# A helical minibinder on the surface of CNL1

The binder covered a long helical surface of CNL1, a subunit of biogenesis of lysosome-related organelles complex 1 from Saccharomycetaceae. Nonpolar side chains ran along this surface, interspersed with polar and charged groups, and the two helices of the 79-residue minibinder lay against them.

Target sequence: MQDNSSHSRESASAGDDPLGIDKLTVDYDYLLYKMRDYVQSIQLDTTELCKKQNEVMVNGIIENTIDKNIAKFKELLEKCDTLENHYEMLNQLAIITDTFKERIAEAVNNYNSLKKGASKSK

Starting binder sequence: SKLMKKIAKLNLENQELFDEMYDKLSKAFDDYDEDEDGDPLELLDKIIEILRDGDKELRKVTKELKKVVKEAIEELENS

Predicted starting complex, target first:
């Protein structure tokens, strides 16, 4: 009896669905997954930057054409641009994470407000 | 080859700074995964700090690296 009445109202305003706890949990896990994925992508691009820098050093020793050396430095510059874009994404990730903390705080505040309303009724 | 040495030094610094950030993130995730009572808000606070500190340092080094690479290109074009 109590469970059926509580289920109907708790489905609409229960701590799980009305407060968005299930969605928050899924979004939290997805956020952590995306963080690991982005960091791994940056690790791969950092390794590629090191490979390009080594190619520039080797070409500077073996190849004596100025144009080929300029082209290799321009490739290195392009990899630097790619890393800068990745670092901007890290900043966006920090902002998204900070916004996610606010969602958790809001859910806690909503729960406390419901609790205070019940106390006043008594 | 003075510019080449500077590029190598900055690339090494960039790699070391990223590895440092990566290690801090990996440790934070591992500590949270191992702690059955881990606080998800404390993990997010730690992640934000690591990302913001890492982003600031990595962007600074990468901007300097780009500047030196451009100087190297300009030197070759003028020779």

All structures and binding effects here were predicted from modelled interfaces, not measured. Each step applied its edits to the running best, initially the starting binder.

## The ends of the second helix

The first step made Leu44Ile + Leu76Ile. Binder Leu44 had rested on target Tyr28, Thr97 and Lys101, and binder Leu76 on target Asn69, Ile70 and Phe73. These edits were predicted to strongly disfavor binding. The variant could not be placed reliably on the target, so no contacts explained the loss.

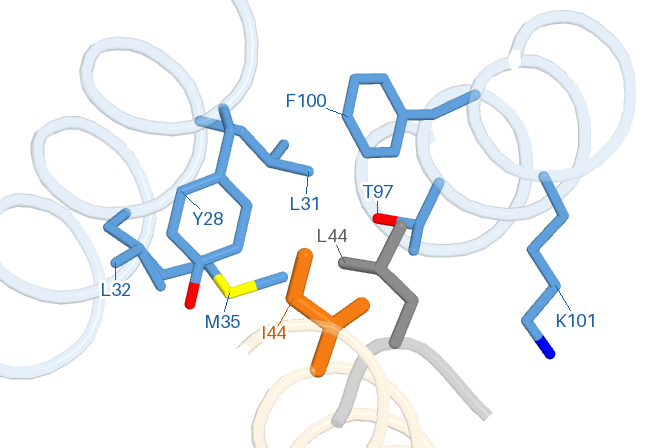
Leu44Ile is shown near target Tyr28, Thr97 and Lys101, with the old side chain gray, the new one orange and target residues blue. Here and below, any dashes link polar atoms that lie close in one sampled model; the text follows the consensus of the predictions, so the two can differ.

Leu65Gln + Leu76Pro changed the same terminal leucine and one that touched target Cys80. Once they were introduced, the design became a weaker binder in the prediction. The glutamine kept that contact and hydrogen-bonded to target Gln53, but the proline only grazed target Ile66. Lost packing and proline's tendency to disrupt helices were plausible causes.

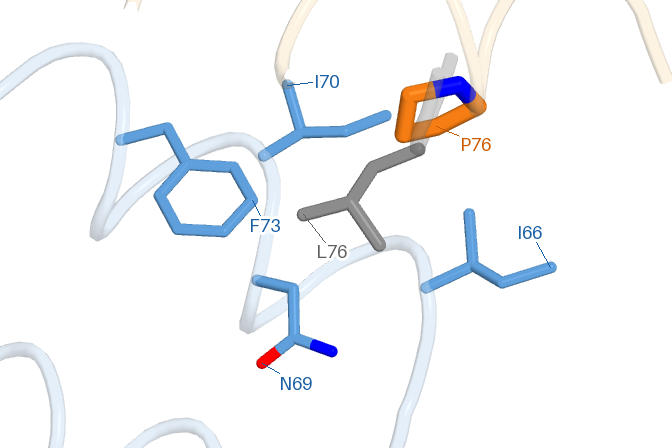
Leu76Pro is shown with target Ile66, Asn69, Ile70 and Phe73.

## The first helix and the middle of the interface

In Met4Glu + Phe18Leu, the methionine had touched target Val56, Met57 and Phe73, and the phenylalanine target Val39, Ile42 and Gln43. Modelling suggested that the pair enhanced recognition, and it became the running best. The glutamate still lay against target Met57 and Phe73, while the leucine met target Thr46. Binder Gln15 and Tyr22 gained hydrogen bonds to target Asn54 and Thr46, respectively. The smaller leucine may have let its neighbors settle, although neither edit was tested alone.

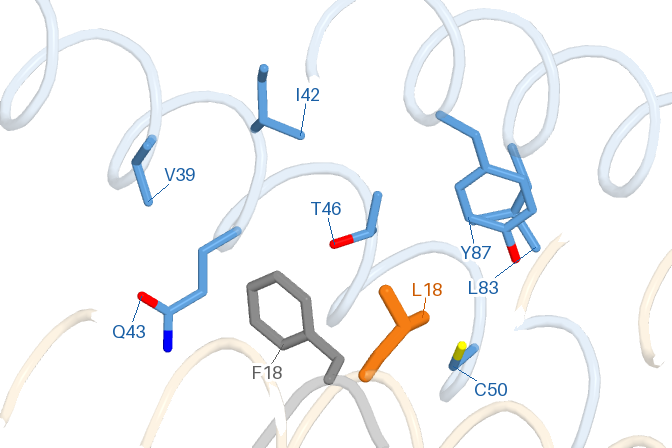
Phe18Leu is shown among target Val39, Ile42, Gln43 and Thr46.

Leu18Asp + Arg52Asn replaced that leucine on target Thr46 and an arginine paired with target Asp98. Against the running best, the edits were predicted to leave a far poorer binder. The aspartate hydrogen-bonded to target Thr46, while the asparagine merely brushed target Asn91 and Ala94. Partly burying a charge and surrendering a salt bridge could both have been costly.

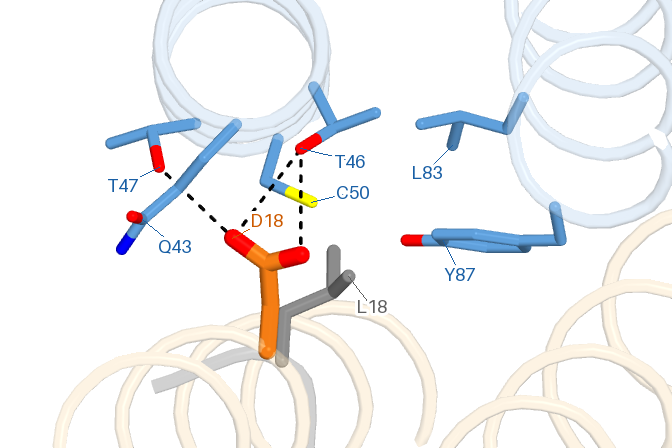
Leu18Asp is shown near target Thr46, Cys50 and Tyr87.

Asp33Glu + Leu51Val altered a salt bridge to target Arg36 and a side chain nestled against target Leu90, Leu93 and Ala94. The step amounted to a large downgrade in predicted binding. The glutamate found no lasting partner, and the valine reached only target Leu90. Preserving charge or nonpolar character apparently did not suffice when length changed.

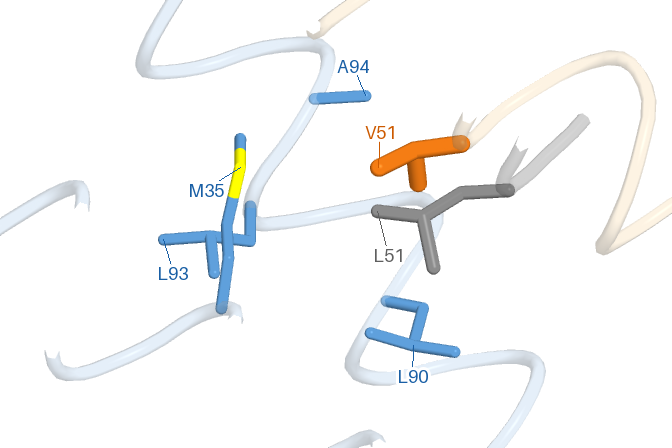
Leu51Val is shown with target Met35, Leu90, Leu93 and Ala94.

## The nonpolar face of the second helix

Leu41Ile + Ala72Leu changed residues that touched target Ile104 and Phe73, respectively. The pair disfavored binding in the model. Both contacts survived, but binder Ile7 left target Phe73, and the hydrogen bonds from binder Gln15 and Tyr22 disappeared. Added bulk at binder position 72 may have displaced the first helix.

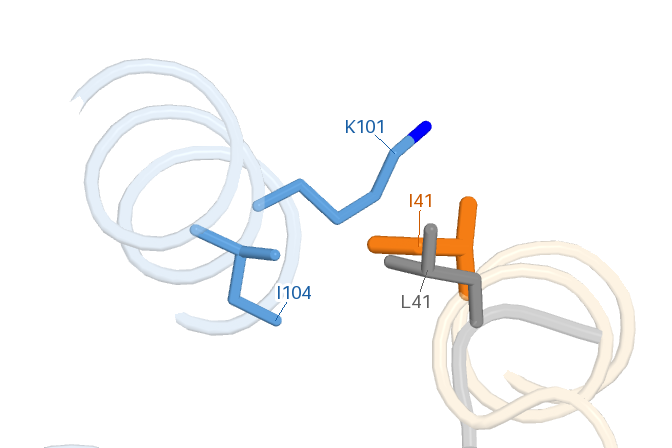
Leu41Ile is shown beside target Lys101 and Ile104.

In Leu58Ile + Val69Ala, the leucine had lain on target Tyr87, and the valine among target Phe73, Leu76 and Leu77. With both edits in place, the design was expected to bind much more weakly. The isoleucine kept its partner, whereas the alanine retained only target Leu77, probably leaving a nonpolar hollow underfilled.

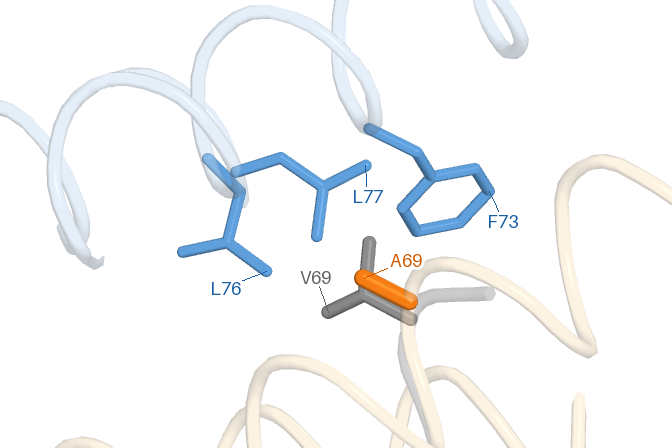
Val69Ala is shown against target Phe73, Leu76 and Leu77.

Leu41Lys + Leu76Phe replaced one leucine on target Ile104 and another on target Asn69, Ile70 and Phe73. The model suggested that this greatly hindered recognition. The phenylalanine kept its predecessor's partners and added target Ile66, but the lysine sat close to target Lys101. Repulsion in place of nonpolar contact may have outweighed anything the ring offered.

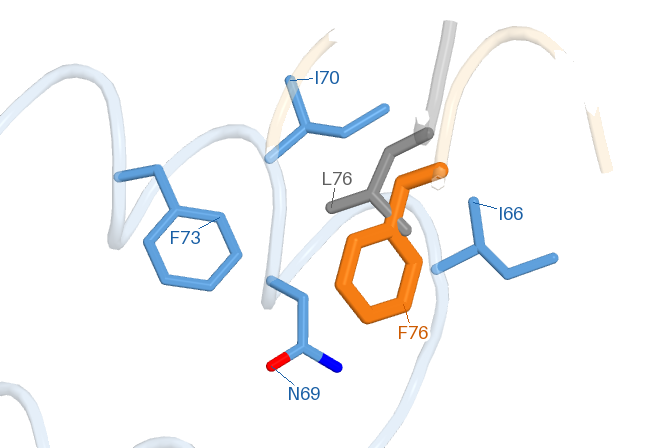
Leu76Phe is shown among target Ile66, Asn69, Ile70 and Phe73.

## Around the target's acidic patch and Tyr87

In Thr62Glu + Leu76Ala, the threonine had touched target Cys80 and Glu84 and hydrogen-bonded to target Tyr87. The leucine had covered the patch around target Ile70. Relative to the running best, a much poorer binder was predicted. The glutamate lost the hydrogen bond and approached the like charge of target Glu84, while the alanine reached only target Ile70. Both repulsion and reduced packing probably contributed.

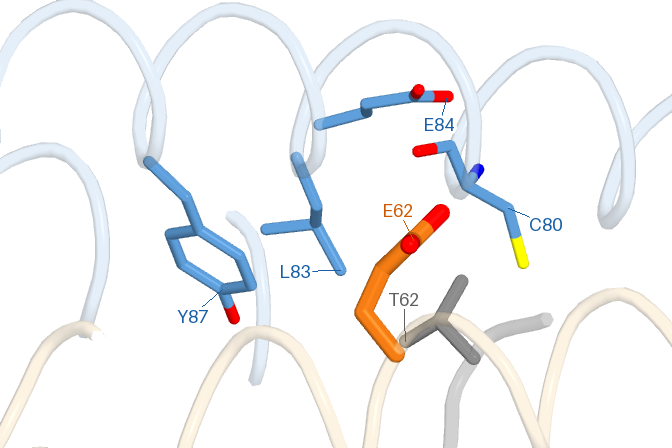
Thr62Glu is shown with target Cys80, Leu83, Glu84 and Tyr87.

Phe29Gln + Lys66Tyr replaced a ring lying on target Met35 and Arg36 and a lysine that formed salt bridges with target Asp81 and Glu84. This was a steep downgrade to computed binding. The glutamine hydrogen-bonded to the backbone of target Leu32 but left target Met35, and the tyrosine touched only target Leu77. Leaving the acidic patch unpaired was a likely part of the cost.

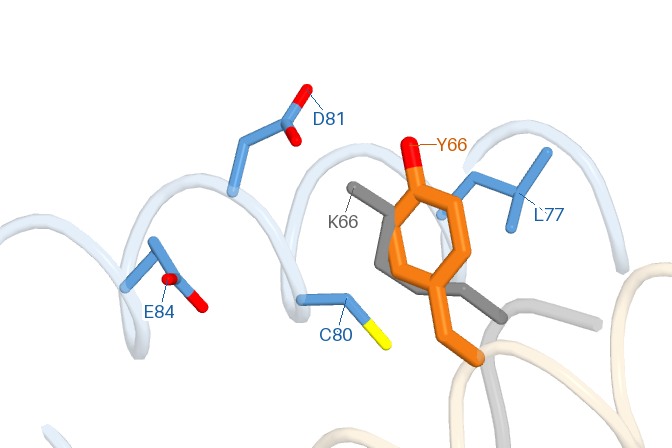
Lys66Tyr is shown near target Leu77, Cys80, Asp81 and Glu84.

Asn14Ile + Lys66Arg changed that same lysine and an asparagine hydrogen-bonded to target Tyr87. These interface edits were predicted to disfavor binding. The binder shifted, the isoleucine made only glancing contacts, and the arginine paired with target Asp81 but not Glu84. The geometry of these polar contacts seemed to matter along with their charge.

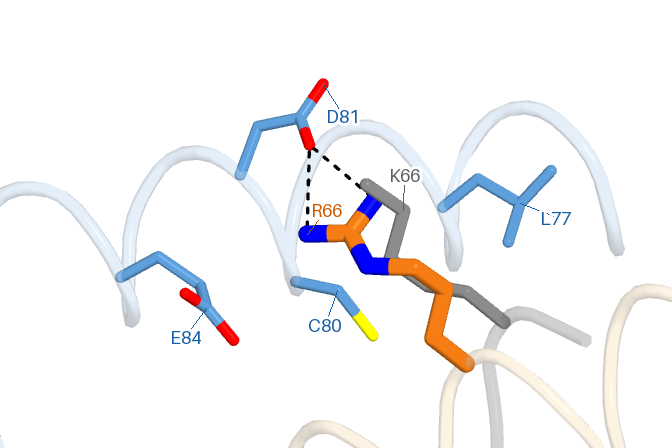
Lys66Arg is shown beside target Leu77, Cys80, Asp81 and Glu84.

In Leu18Gln + Asp55Asn, the leucine had rested on target Thr46, and the aspartate had skimmed target Tyr87 and Asn91. Once edited, the binder was predicted to be neither appreciably tighter nor weaker, so the running best stayed. The glutamine kept target Thr46, and both new residues hydrogen-bonded to target Tyr87, the asparagine to its backbone. Binder Thr62 lost its hold on that tyrosine, so gains and losses may have cancelled.

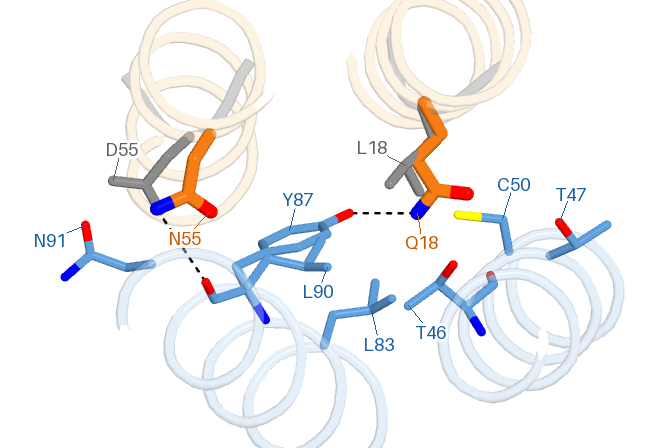
Leu18Gln + Asp55Asn is shown with target Thr46, Tyr87 and Asn91.

## The middle of the second helix

Ile48Ala + Leu58Phe changed an isoleucine against target Thr97 and Asp98 and the leucine on target Tyr87. Modelling indicated severely hindered recognition. The alanine kept only target Thr97, while the ring touched target Tyr87 and Leu90. Binder Asn14, Gln15 and Tyr22 lost hydrogen bonds, suggesting that redistributing bulk disturbed the neighboring helix.

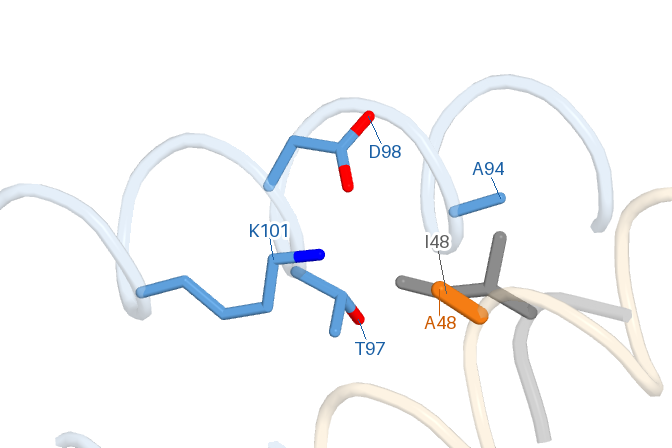
Ile48Ala is shown near target Ala94, Thr97, Asp98 and Lys101.

Ile48Ala + Ala72Ile combined the same truncation with a change to the alanine on target Phe73. Compared with the running best, the predicted binder was far poorer. The new alanine again reached only target Thr97. The isoleucine touched target Phe73, but binder Glu4 and Ile7 lost that ring, which hinted at crowding like that inferred for Ala72Leu.

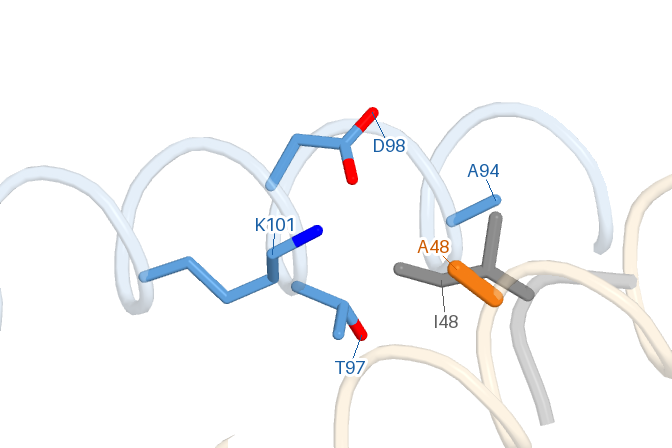
Ile48Ala is shown with target Thr97, Asp98 and their neighbors.

In Ile7Lys + Leu51Ile, the original isoleucine had touched target Met57 and Phe73, and the leucine target Leu90, Leu93 and Ala94. The pair counted as a major downgrade to modelled binding. No dependable arrangement of the complex emerged, so a charge on a nonpolar patch and altered branching remained only possible explanations.

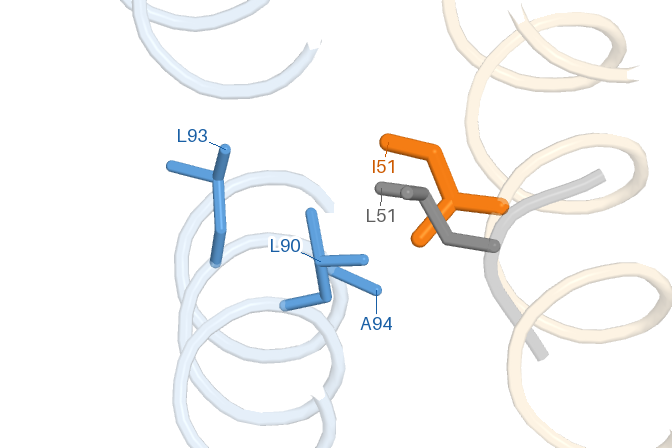
Leu51Ile is shown against target Leu90, Leu93 and Ala94.

## The surfaces around target Ile42, Gln53 and Phe73

In Asn11Leu + Tyr22Phe, the asparagine had scarcely reached target Gln53, Asn54 and Met57. The tyrosine had lain on target Val39 and Gln43 and hydrogen-bonded to target Thr46. The edits were predicted to favor binding and were carried into the running best. The leucine settled on target Gln53, and the phenylalanine added target Ile42 to the ring's contacts. Closer packing at either site may have more than repaid the lost hydrogen bond.

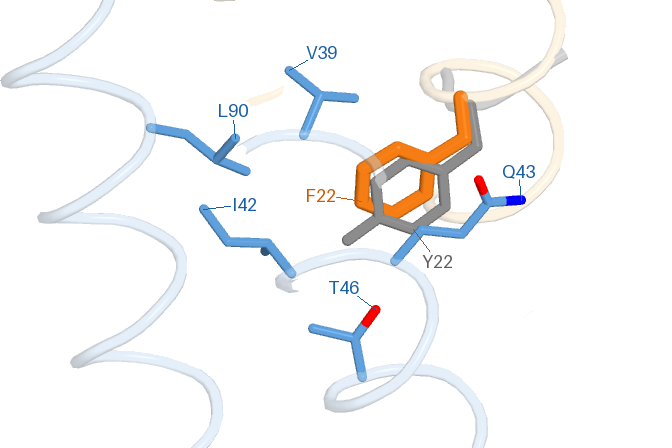
Tyr22Phe is shown among target Val39, Ile42, Gln43 and Thr46.

Val69Ile + Ile73Phe enlarged a valine on target Phe73, Leu76 and Leu77 and an isoleucine on target Phe73 and Lys74. After these edits, predicted binding was about the same, and the running best was retained. The new isoleucine kept the valine's partners, and the new ring traded target Lys74 for Ile70. This patch appeared to accept the extra volume without rewarding it.

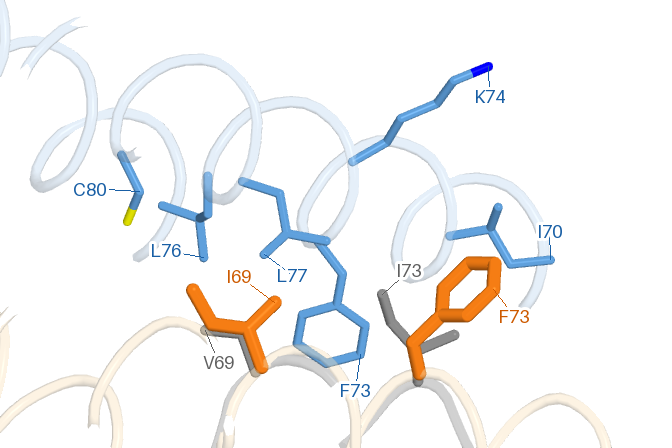
Val69Ile + Ile73Phe is shown with target Ile70, Phe73, Lys74, Leu76 and Leu77.

## The whole interface

The best design overall carried Met4Glu + Asn11Leu + Phe18Leu + Tyr22Phe and was predicted to bind far better than the start. In its confidently modelled interface, binder Glu4 also formed a salt bridge with target Lys72.

Final binder sequence: SKLEKKIAKLLLENQELLDEMFDKLSKAFDDYDEDEDGDPLELLDKIIEILRDGDKELRKVTKELKKVVKEAIEELENS

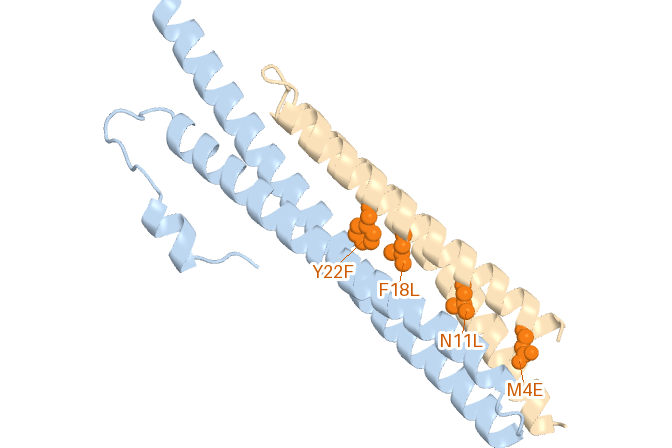
The final complex is shown with the target pale blue, the binder pale orange and the side chains that differ from the start as orange spheres.

Because edits came in pairs, preferences at individual positions remained inferences. The predictions favored a fitted nonpolar face built from binder Ile7, Phe29, Leu41, Leu44, Ile48, Leu51, Leu58 and Leu76, with valine or isoleucine at 69 and a small alanine at 72. On the binder's first helix they favored leucine at 11 and phenylalanine at 22, with a medium-sized, uncharged residue at 18. Among polar contacts, they favored keeping binder Asp33, Arg52 and Lys66 opposite complementary charges, and binder Asn14 and Thr62 beside target Tyr87.

The predictions argued against like charges near target Glu84 or Lys101, charged residues at binder positions 7 and 18, shortened nonpolar anchors, and isoleucine in place of the second helix's interface leucines.